Editing a minibinder against a Bacillota transcriptional repressor

The surface that the binder covered on its target, a transcriptional repressor from Bacillota, had two parts. One was helical, mixing hydrophobic and charged side chains, and the other was a neighbouring loop containing glycines. The binder, a 93-residue miniprotein, laid its second helix across both.

Target sequence: MSETKLRYSKQRETIYDVLKNDCTHPCVDDIYTKVKQLLPDISLGTVYRNLNLLADHHRITRLDIGDGVIRFDARMDSHFHMICKQCGSIQDIVCQPAILEELINKVNEQSEHVVESAQILFHGTCLHCLKQKS

Starting binder sequence: MSDYERIAEARFTIRRLRREIRRARRKLRRLRRRLAEHRANAAGGPSEEDEEEEDSLLDRIALYEYKLDRAQYQIAFLRRRIRRIRRRIRRQQ

Computed backbone of the complex, before any changes:
Amino acid sequence: MSETKLRYSKQRETIYDVLKNDCTHPCVDDIYTKVKQLLPDISLGTVYRNLNLLADHHRITRLDIGDGVIRFDARMDSHFHMICKQCGSIQDIVCQPAILEELINKVNEQSEHVVESAQILFHGTCLHCLKQKS
Amino acid sequence: MSDYERIAEARFTIRRLRREIRRARRKLRRLRRRLAEHRANAAGGPSEEDEEEEDSLLDRIALYEYKLDRAQYQIAFLRRRIRRIRRRIRRQQ
């Protein structure tokens, strides 16, 4: 089936560029604050609508780390996230896409259900905090 | 702050967030109705003014959708925190 293409929007591309250049995995309000500096008339509703459009069209990803905050990630390559238990930062964990696929396959070998997808959130110690230990 | 005080604070916050959700849902029902009426009235050939009004309605809908989603995320988080605290209390008895 054909997929609907996103039409160009200066507002939407500005929002995307702000998110793409922000490695902190920001929430909606953080993105709004930055975008408003570039587009002073933009509303919070407009920012949220465009973030949802970008996510629905697979240009960005919604991120839920269980902290009660709605976050977005412009990184689209296969990766996971880790929360550092020491500093609280959110780190990207880049790994082979086959790892998740293999996990799902193994779960399905043991399950009466059909598992189609998974999201994985790691907890550990980031490189910065590991260097502080020495 | 004691575990019981943390539970009470979280439950008070959940009650406030539930009120915000009810308010946002009422606003969304009204705005979605207005959007549907606007679209029906402009179906024969929307003017530039019709497109501007629709964009305004869509932006307002999105604002309350965000408020609703944000409140729901917070409630889910607070409920998980309460459950964790209650399990800790039971283990200590």
């Amino acid at each position: 089936m054909s997929e609907t293409k996103l039409r160009y929007s200066k507002q939407r591309e500005t929002i995307y560029d702000v998110l793409k250049n922000d490695c902190t995995h920001p929430c909606v309000d953080d993105i709004y604050t930055k975008v408003k500096q570039l587009l002073p008339d933009i509303s919070l509703g407009t920012v949220y609508r465009n973030l949802n459009l970008l996510a629905d069209h697979h240009r960005i990803t919604r991120l839920d780390i269980g902290d009660g905050v709605i976050r977005f990630d412009a990184r689209m390559d296969s990766h996971f996230h880790m929360i550092c238990k020491q500093c609280g930062s959110i780190q990207d964990i880049v790994c082979q896409p086959a790892i998740l696929e293999e996990l799902i396959n193994k779960v399905n070998e043991q399950s009466e259900h059909v598992v189609e997808s998974a999201q994985i959130l790691f907890h550990g110690t980031c490189l910065h905090c590991l260097k502080q230990k020495s | 702050m004691s575990d019981y005080e943390r539970i009470a604070e979280a439950r008070f916050t959940i009650r406030r967030l539930r009120r915000e959700i009810r308010r946002a849902r009422r606003k969304l029902r009204r705005l979605r109705r207005r959007l549907a009426e606007h679209r029906a009235n402009a179906a024969g050939g929307p003017s530039e003014e019709d497109e501007e009004e629709e964009d305004s309605l869509l932006d307002r809908i999105a604002l309350y959708e965000y408020k609703l989603d944000r409140a729901q995320y917070q409630i889910a988080f607070l409920r998980r925190r309460i459950r964790r605290i209650r399990r800790r209390i039971r283990r200590q008895q």

At the start, binder Leu58, Asp59, Ala62 and Leu63 met the target helix running through Leu44, Gly45, Thr46 and Arg49. Binder Tyr66 and Asp69 lay against target Tyr48, binder Arg70 paired with target Asp29, and binder Tyr73 and Phe77 covered the target loop around Gly68.

All structures and binding outcomes here were predicted by computer, and none was measured. Each mutant was built on and compared with the parent, meaning the best design up to that point.

Mutant 1. The edit R70N removed the binder arginine that formed a salt bridge with target Asp29. The variant was predicted to gain affinity and became the parent. Asn70 only grazed target Gly68, Val69 and Ile70, so its contacts did not explain the gain. Exposed salt bridges often contribute little, and a short neutral side chain may have fitted more easily beside the loop.

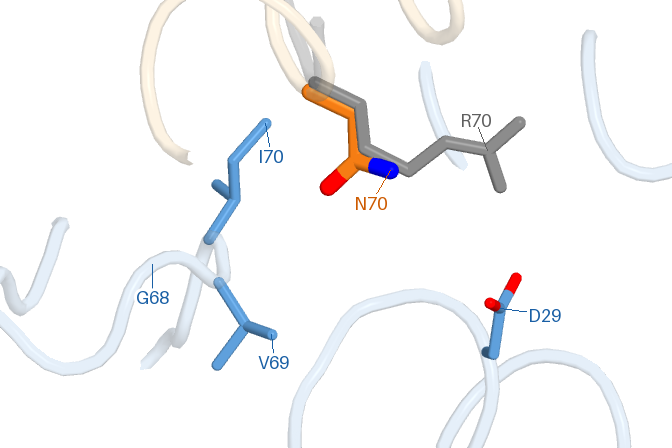
R70N near target Asp29, Gly68, Val69 and Ile70, with the old side chain in gray, the new one in orange and target residues in blue. Throughout, dashed lines are the polar contacts of just the one model drawn; some don't hold up in repeat predictions, and the text doesn't count them.

Mutant 2. A62M lengthened binder Ala62, whose methyl group rested on target Gly45 and Arg49. In the prediction, the binder bearing A62M fell far short of the parent and was dropped. It could not be placed on the target with confidence. Since glycine lets a partner approach its backbone closely, there was probably little room for methionine.

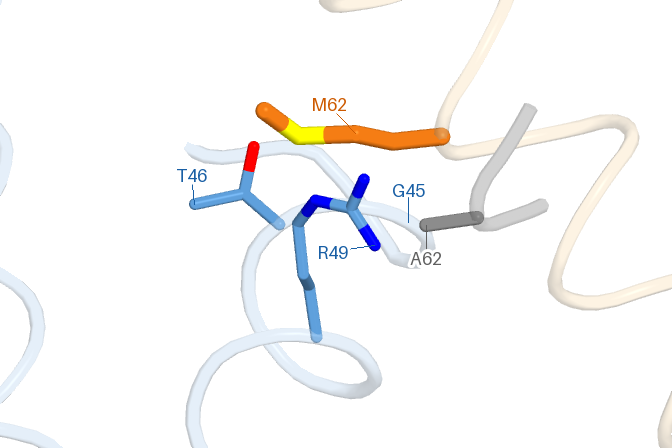
A62M beside target Gly45, Thr46 and Arg49.

Mutant 3. E51N/N70Y changed binder Glu51, which had no lasting contact with the target, and Asn70, which brushed the loop. Per the model, the pair probably lowered affinity, and it was not kept. Asn51 stayed out of the interface, Tyr70 leaned on target Val69, and binder Gln74 gained a hydrogen bond to the backbone of target Gly68. However, binder Tyr66 lost target Ile70 and binder Tyr73 lost target Asp64. The new ring may have disturbed its neighbours, although neither edit was tested alone.

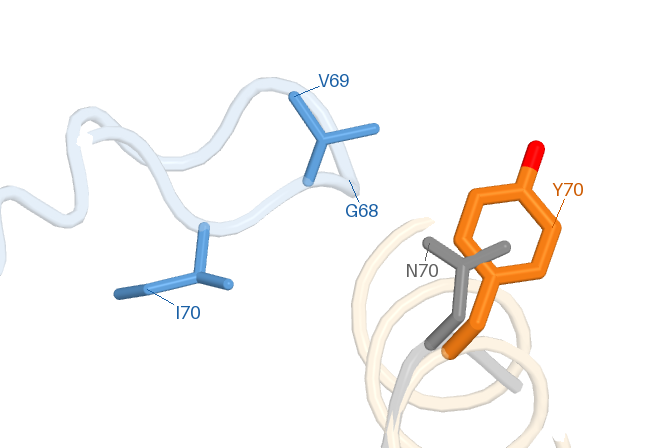
N70Y beside target Gly68, Val69 and Ile70.

Mutant 4. Y73V replaced the binder tyrosine lying across target Asp64, Gly68 and Ile70. Set against the parent, this variant was a stronger predicted binder, making R70N/Y73V the new parent. Val73 nestled against target Gly68 and Val69. A compact hydrophobic group probably matched this part of the loop better than a long aromatic ring did.

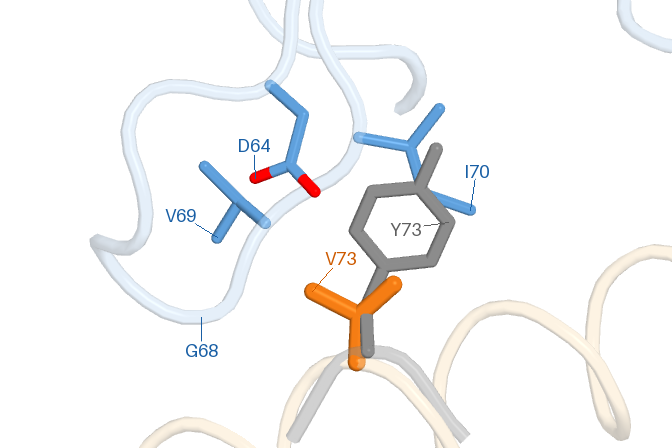
Y73V with target Asp64, Gly68, Val69 and Ile70.

Mutant 5. L58M/Y66N altered binder Leu58, which touched target Arg49, and binder Tyr66, which sat among target Val28, Leu44, Tyr48 and Ile70 and hydrogen-bonded to Asp29. The variant lost a great deal of predicted affinity and was discarded. Met58 still reached target Arg49, but Asn66 retained only Tyr48. Binder Leu63 also left target Leu44, while binder Val73 picked up target Ile70. Taking the ring out of a hydrophobic patch was the likeliest cause, though a cost from L58M could not be excluded.

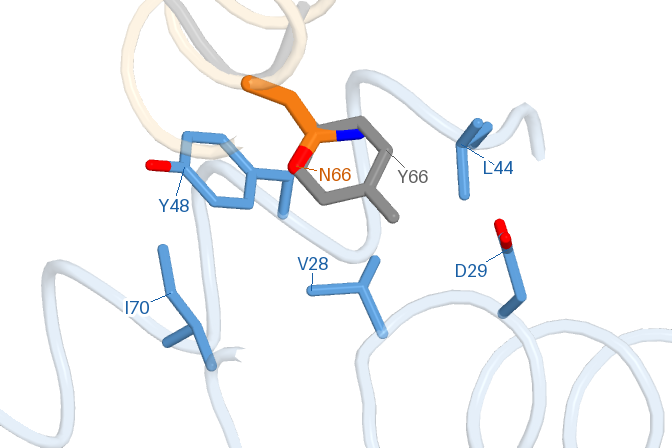
Y66N among target Val28, Asp29, Leu44, Tyr48 and Ile70.

Mutant 6. D55Q/A62G neutralized binder Asp55, which skimmed target Arg49, and removed the Ala62 methyl from against target Gly45 and Arg49. The modelled binder performed like the parent, which stayed in place. Gln55 remained marginal, and Gly62 lightly touched target Gly45 and Tyr48. Binder Asp69 and Val73 gained packing against target Tyr48 and Ile70, respectively, while binder Asp59 and Leu63 lost theirs against target Thr46 and Leu44. These shifts may have cancelled out.

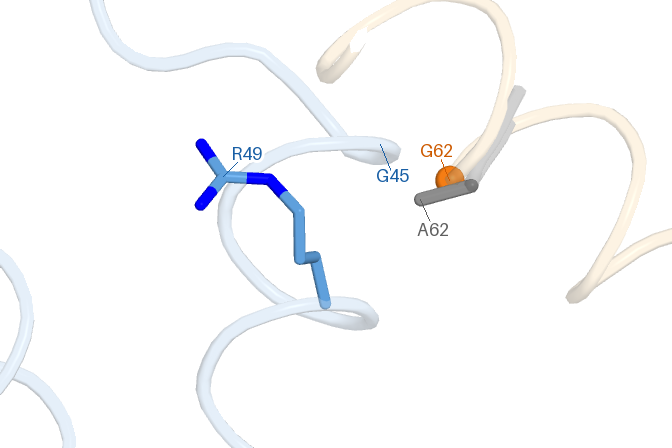
A62G opposite target Gly45 and Arg49.

Mutant 7. Y66M/V73Y put methionine in place of the binder tyrosine in the hydrophobic patch and restored tyrosine where Val73 met target Gly68 and Val69. Per the model, the edits probably lowered affinity sharply, and the parent was retained. Met66 touched target Val28, Leu44 and Tyr48 but lacked the Ile70 contact and the Asp29 hydrogen bond, while Tyr73 resumed its former contacts. Reversing mutant 4 presumably explained part of the loss, and its size suggested that a flexible hydrophobic chain was also a poor substitute for the Tyr66 ring.

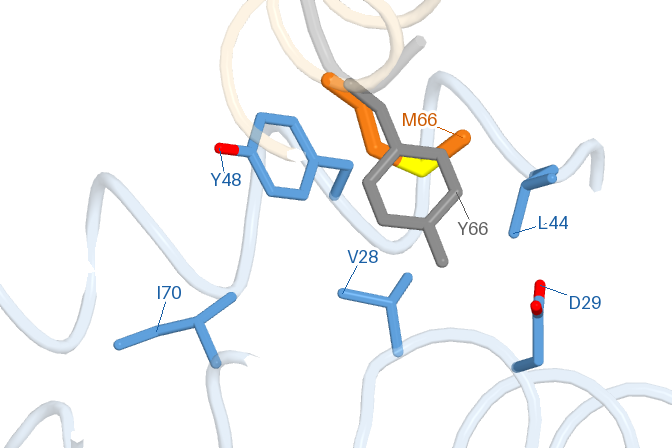
Y66M among target Val28, Asp29, Leu44, Tyr48 and Ile70.

Mutant 8. A62R placed a long, positively charged side chain where binder Ala62 met target Gly45 and Arg49. Set against the parent, it was computed to be a far weaker binder and was rejected. No reliable bound arrangement emerged. Crowding was a plausible cause, as with methionine, perhaps compounded by repulsion from target Arg49.

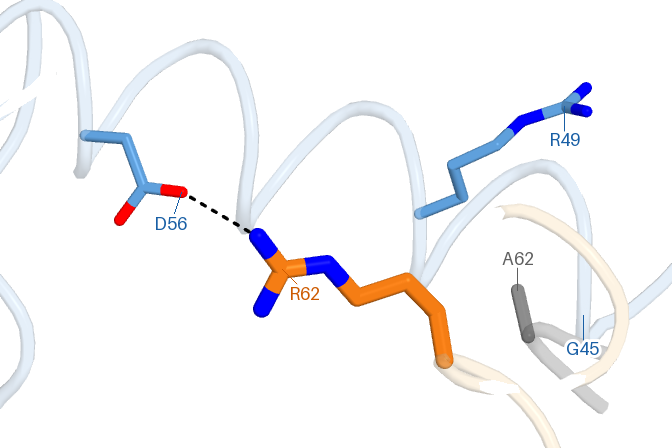
A62R with target Gly45, Arg49 and Asp56.

Mutant 9. V73S/F77N made two binder residues polar: Val73, which lay on target Gly68 and Val69, and Phe77, which covered target Asp67 and Gly68. The variant was predicted to lose much of its affinity and was set aside. Ser73 touched only target Gly68, and Asn77 hydrogen-bonded to the backbone of target Asp67. Packing was also lost between binder Tyr66 and target Ile70, and between binder Arg80 and target Gly66. The new hydrogen bond apparently could not replace nonpolar cover over the loop, but each edit's share remained unknown.

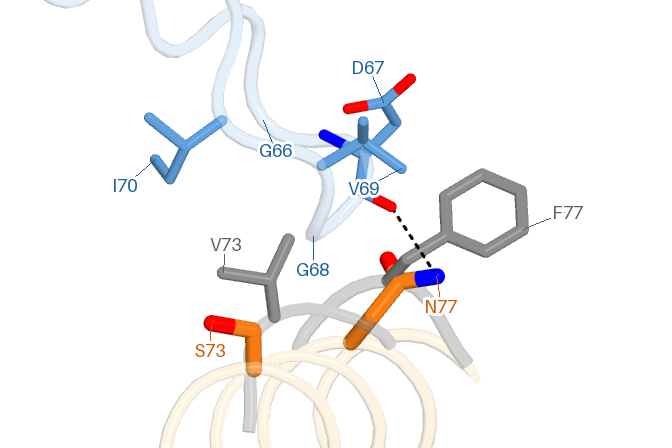
V73S/F77N along the target loop from Gly66 to Ile70.

Mutant 10. E52A trimmed binder Glu52, which made no persistent contact with the target. The binder bearing E52A matched the parent in the prediction, and the edit was not carried forward. Ala52 was likewise unengaged, so the position probably mattered little to the interface.

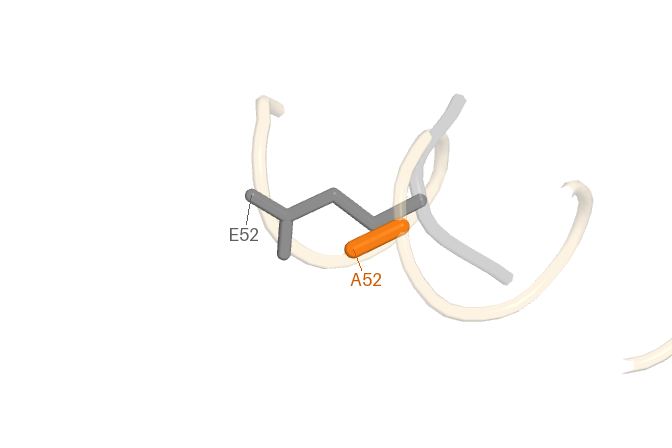
E52A on the binder, with no target residue near enough to be drawn.

Mutant 11. A62Y introduced an aromatic ring where binder Ala62 faced target Gly45 and Arg49. Per the model, it probably lowered affinity, so the parent stood. Tyr62 kept both contacts, but binder Leu58 lost its hold on target Arg49. This again suggested a tight space, although the contacts did not explain why tyrosine cost less than methionine or arginine.

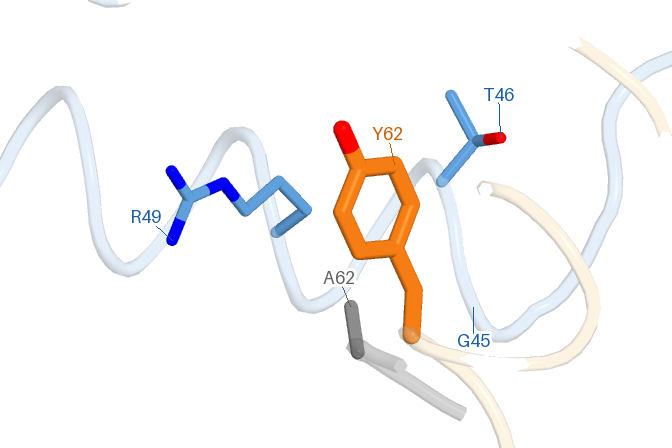
A62Y beside target Gly45, Thr46 and Arg49.

Mutant 12. Q74S shortened binder Gln74, which just reached target Gly68. Set against the parent, the variant was an equivalent binder in the model and was not adopted. Ser74 formed a hydrogen bond to the backbone of target Gly68. At the rim of an interface, such a bond may simply replace one to water, with little net benefit.

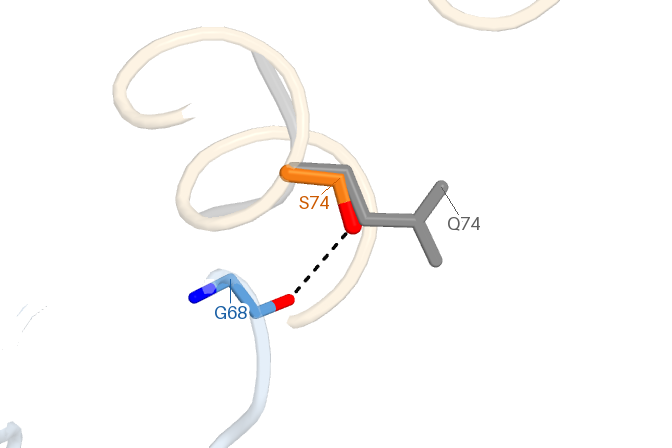
Q74S next to target Gly68.

Mutant 13. D59S/A62G changed binder Asp59, which packed against and hydrogen-bonded to target Thr46 and formed a salt bridge with Arg49, along with binder Ala62, opposite target Gly45 and Arg49. The variant gained predicted affinity, and both edits joined the parent. Ser59 hydrogen-bonded to target Ser43, while Gly62 grazed target Gly45, Tyr48 and Arg49. Binder Glu65 and Asp69 gained packing against target Tyr48, and binder Val73 against target Ile70. In exchange, binder Leu63 left target Leu44, and binder Tyr66 lost its hydrogen bond to target Asp29. Two smaller residues may have let the helix settle differently. Because A62G had brought no gain alongside D55Q, the benefit could have come from D59S or from the combination.

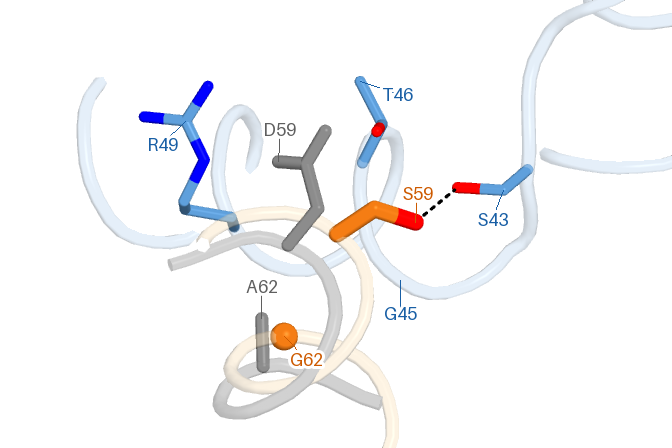
D59S/A62G facing target Ser43, Gly45, Thr46 and Arg49.

Mutant 14. Y66K/Q74Y replaced binder Tyr66, still surrounded by target Val28, Leu44, Tyr48 and Ile70, and binder Gln74, at the fringe of target Gly68. The binder bearing both was predicted to underperform the parent by a wide margin and was dropped. The model found no dependable way to seat it. A charge in the hydrophobic patch was the likely problem, though the added bulk of Tyr74 may have contributed.

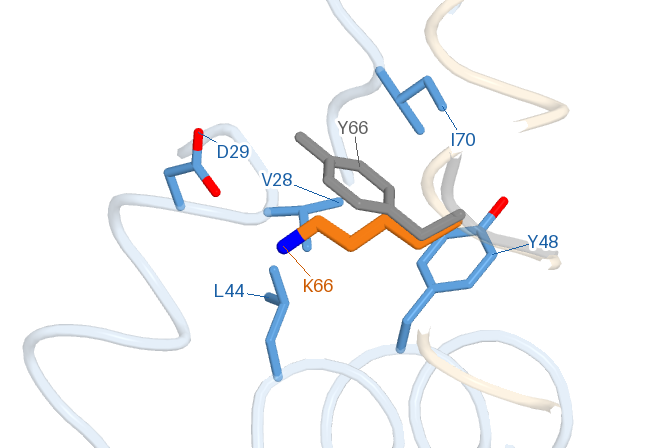
Y66K, laid onto the parent's pose, among target Val28, Asp29, Leu44, Tyr48 and Ile70.

Mutant 15. F77Y added a hydroxyl to the binder ring covering target Asp67 and Gly68. Per the model, it probably did not alter affinity, and phenylalanine was kept. Tyr77 made the same contacts, suggesting that the ring did the work and the hydroxyl added little.

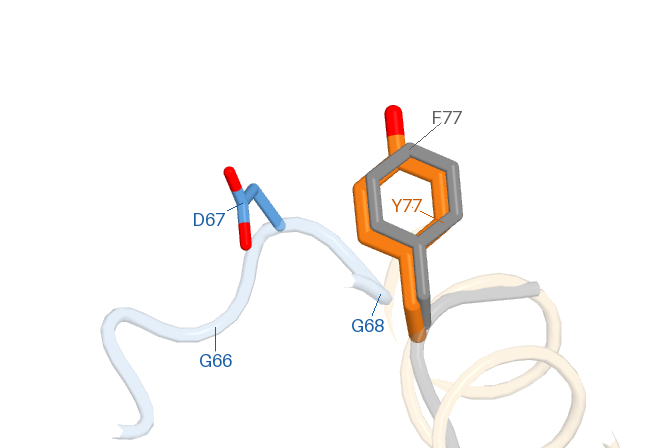
F77Y over target Gly66, Asp67 and Gly68.

Mutant 16. R80T shortened binder Arg80, which lay against target Gly66 and hydrogen-bonded to its backbone. Set against the parent, the variant was expected to bind about equally well, so the parent was unchanged. Thr80 had no consistent contact with the target, implying that the arginine's peripheral interactions had been worth little.

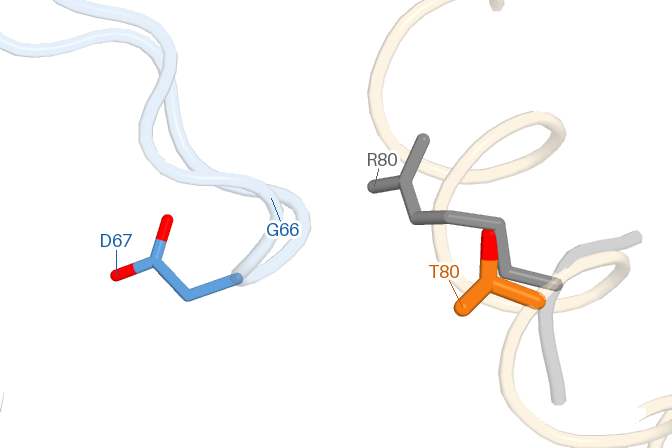
R80T near target Gly66 and Asp67.

The best design overall was mutant 13, carrying D59S/A62G/R70N/Y73V. It was predicted to bind far better than the starting design, and its interface was modelled with confidence.

Final binder sequence: MSDYERIAEARFTIRRLRREIRRARRKLRRLRRRLAEHRANAAGGPSEEDEEEEDSLLSRIGLYEYKLDNAQVQIAFLRRRIRRIRRRIRRQQ

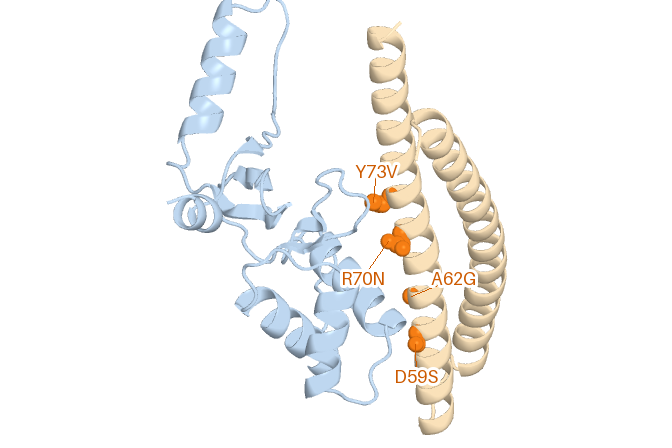
The whole final complex, with the target in pale blue, the binder in pale orange and the side chains that differ from the start as orange spheres.

Taken together, the predictions favored a helix anchored by tyrosine at binder position 66, set among target Val28, Leu44, Tyr48 and Ile70. Every mutant that replaced it fared far worse, although each carried a second edit. Its packing seemed more important than its hydrogen bond, which the best design lacked. Binder Glu65 and Asp69 also contacted target Tyr48, and binder Leu58 met target Arg49, but their individual contributions were not tested.

Over the target loop, the predictions favored a compact hydrophobic valine at binder position 73, an aromatic ring at 77, and asparagine rather than arginine or tyrosine at 70. Opposite target Gly45, they favored alanine or glycine at binder position 62, with the best result from glycine paired with serine at 59. Single edits at binder positions 52, 74 and 80 made little predicted difference. The changes to avoid were a large side chain at 62, loss of the ring at 66, and small polar residues at 73 and 77 together.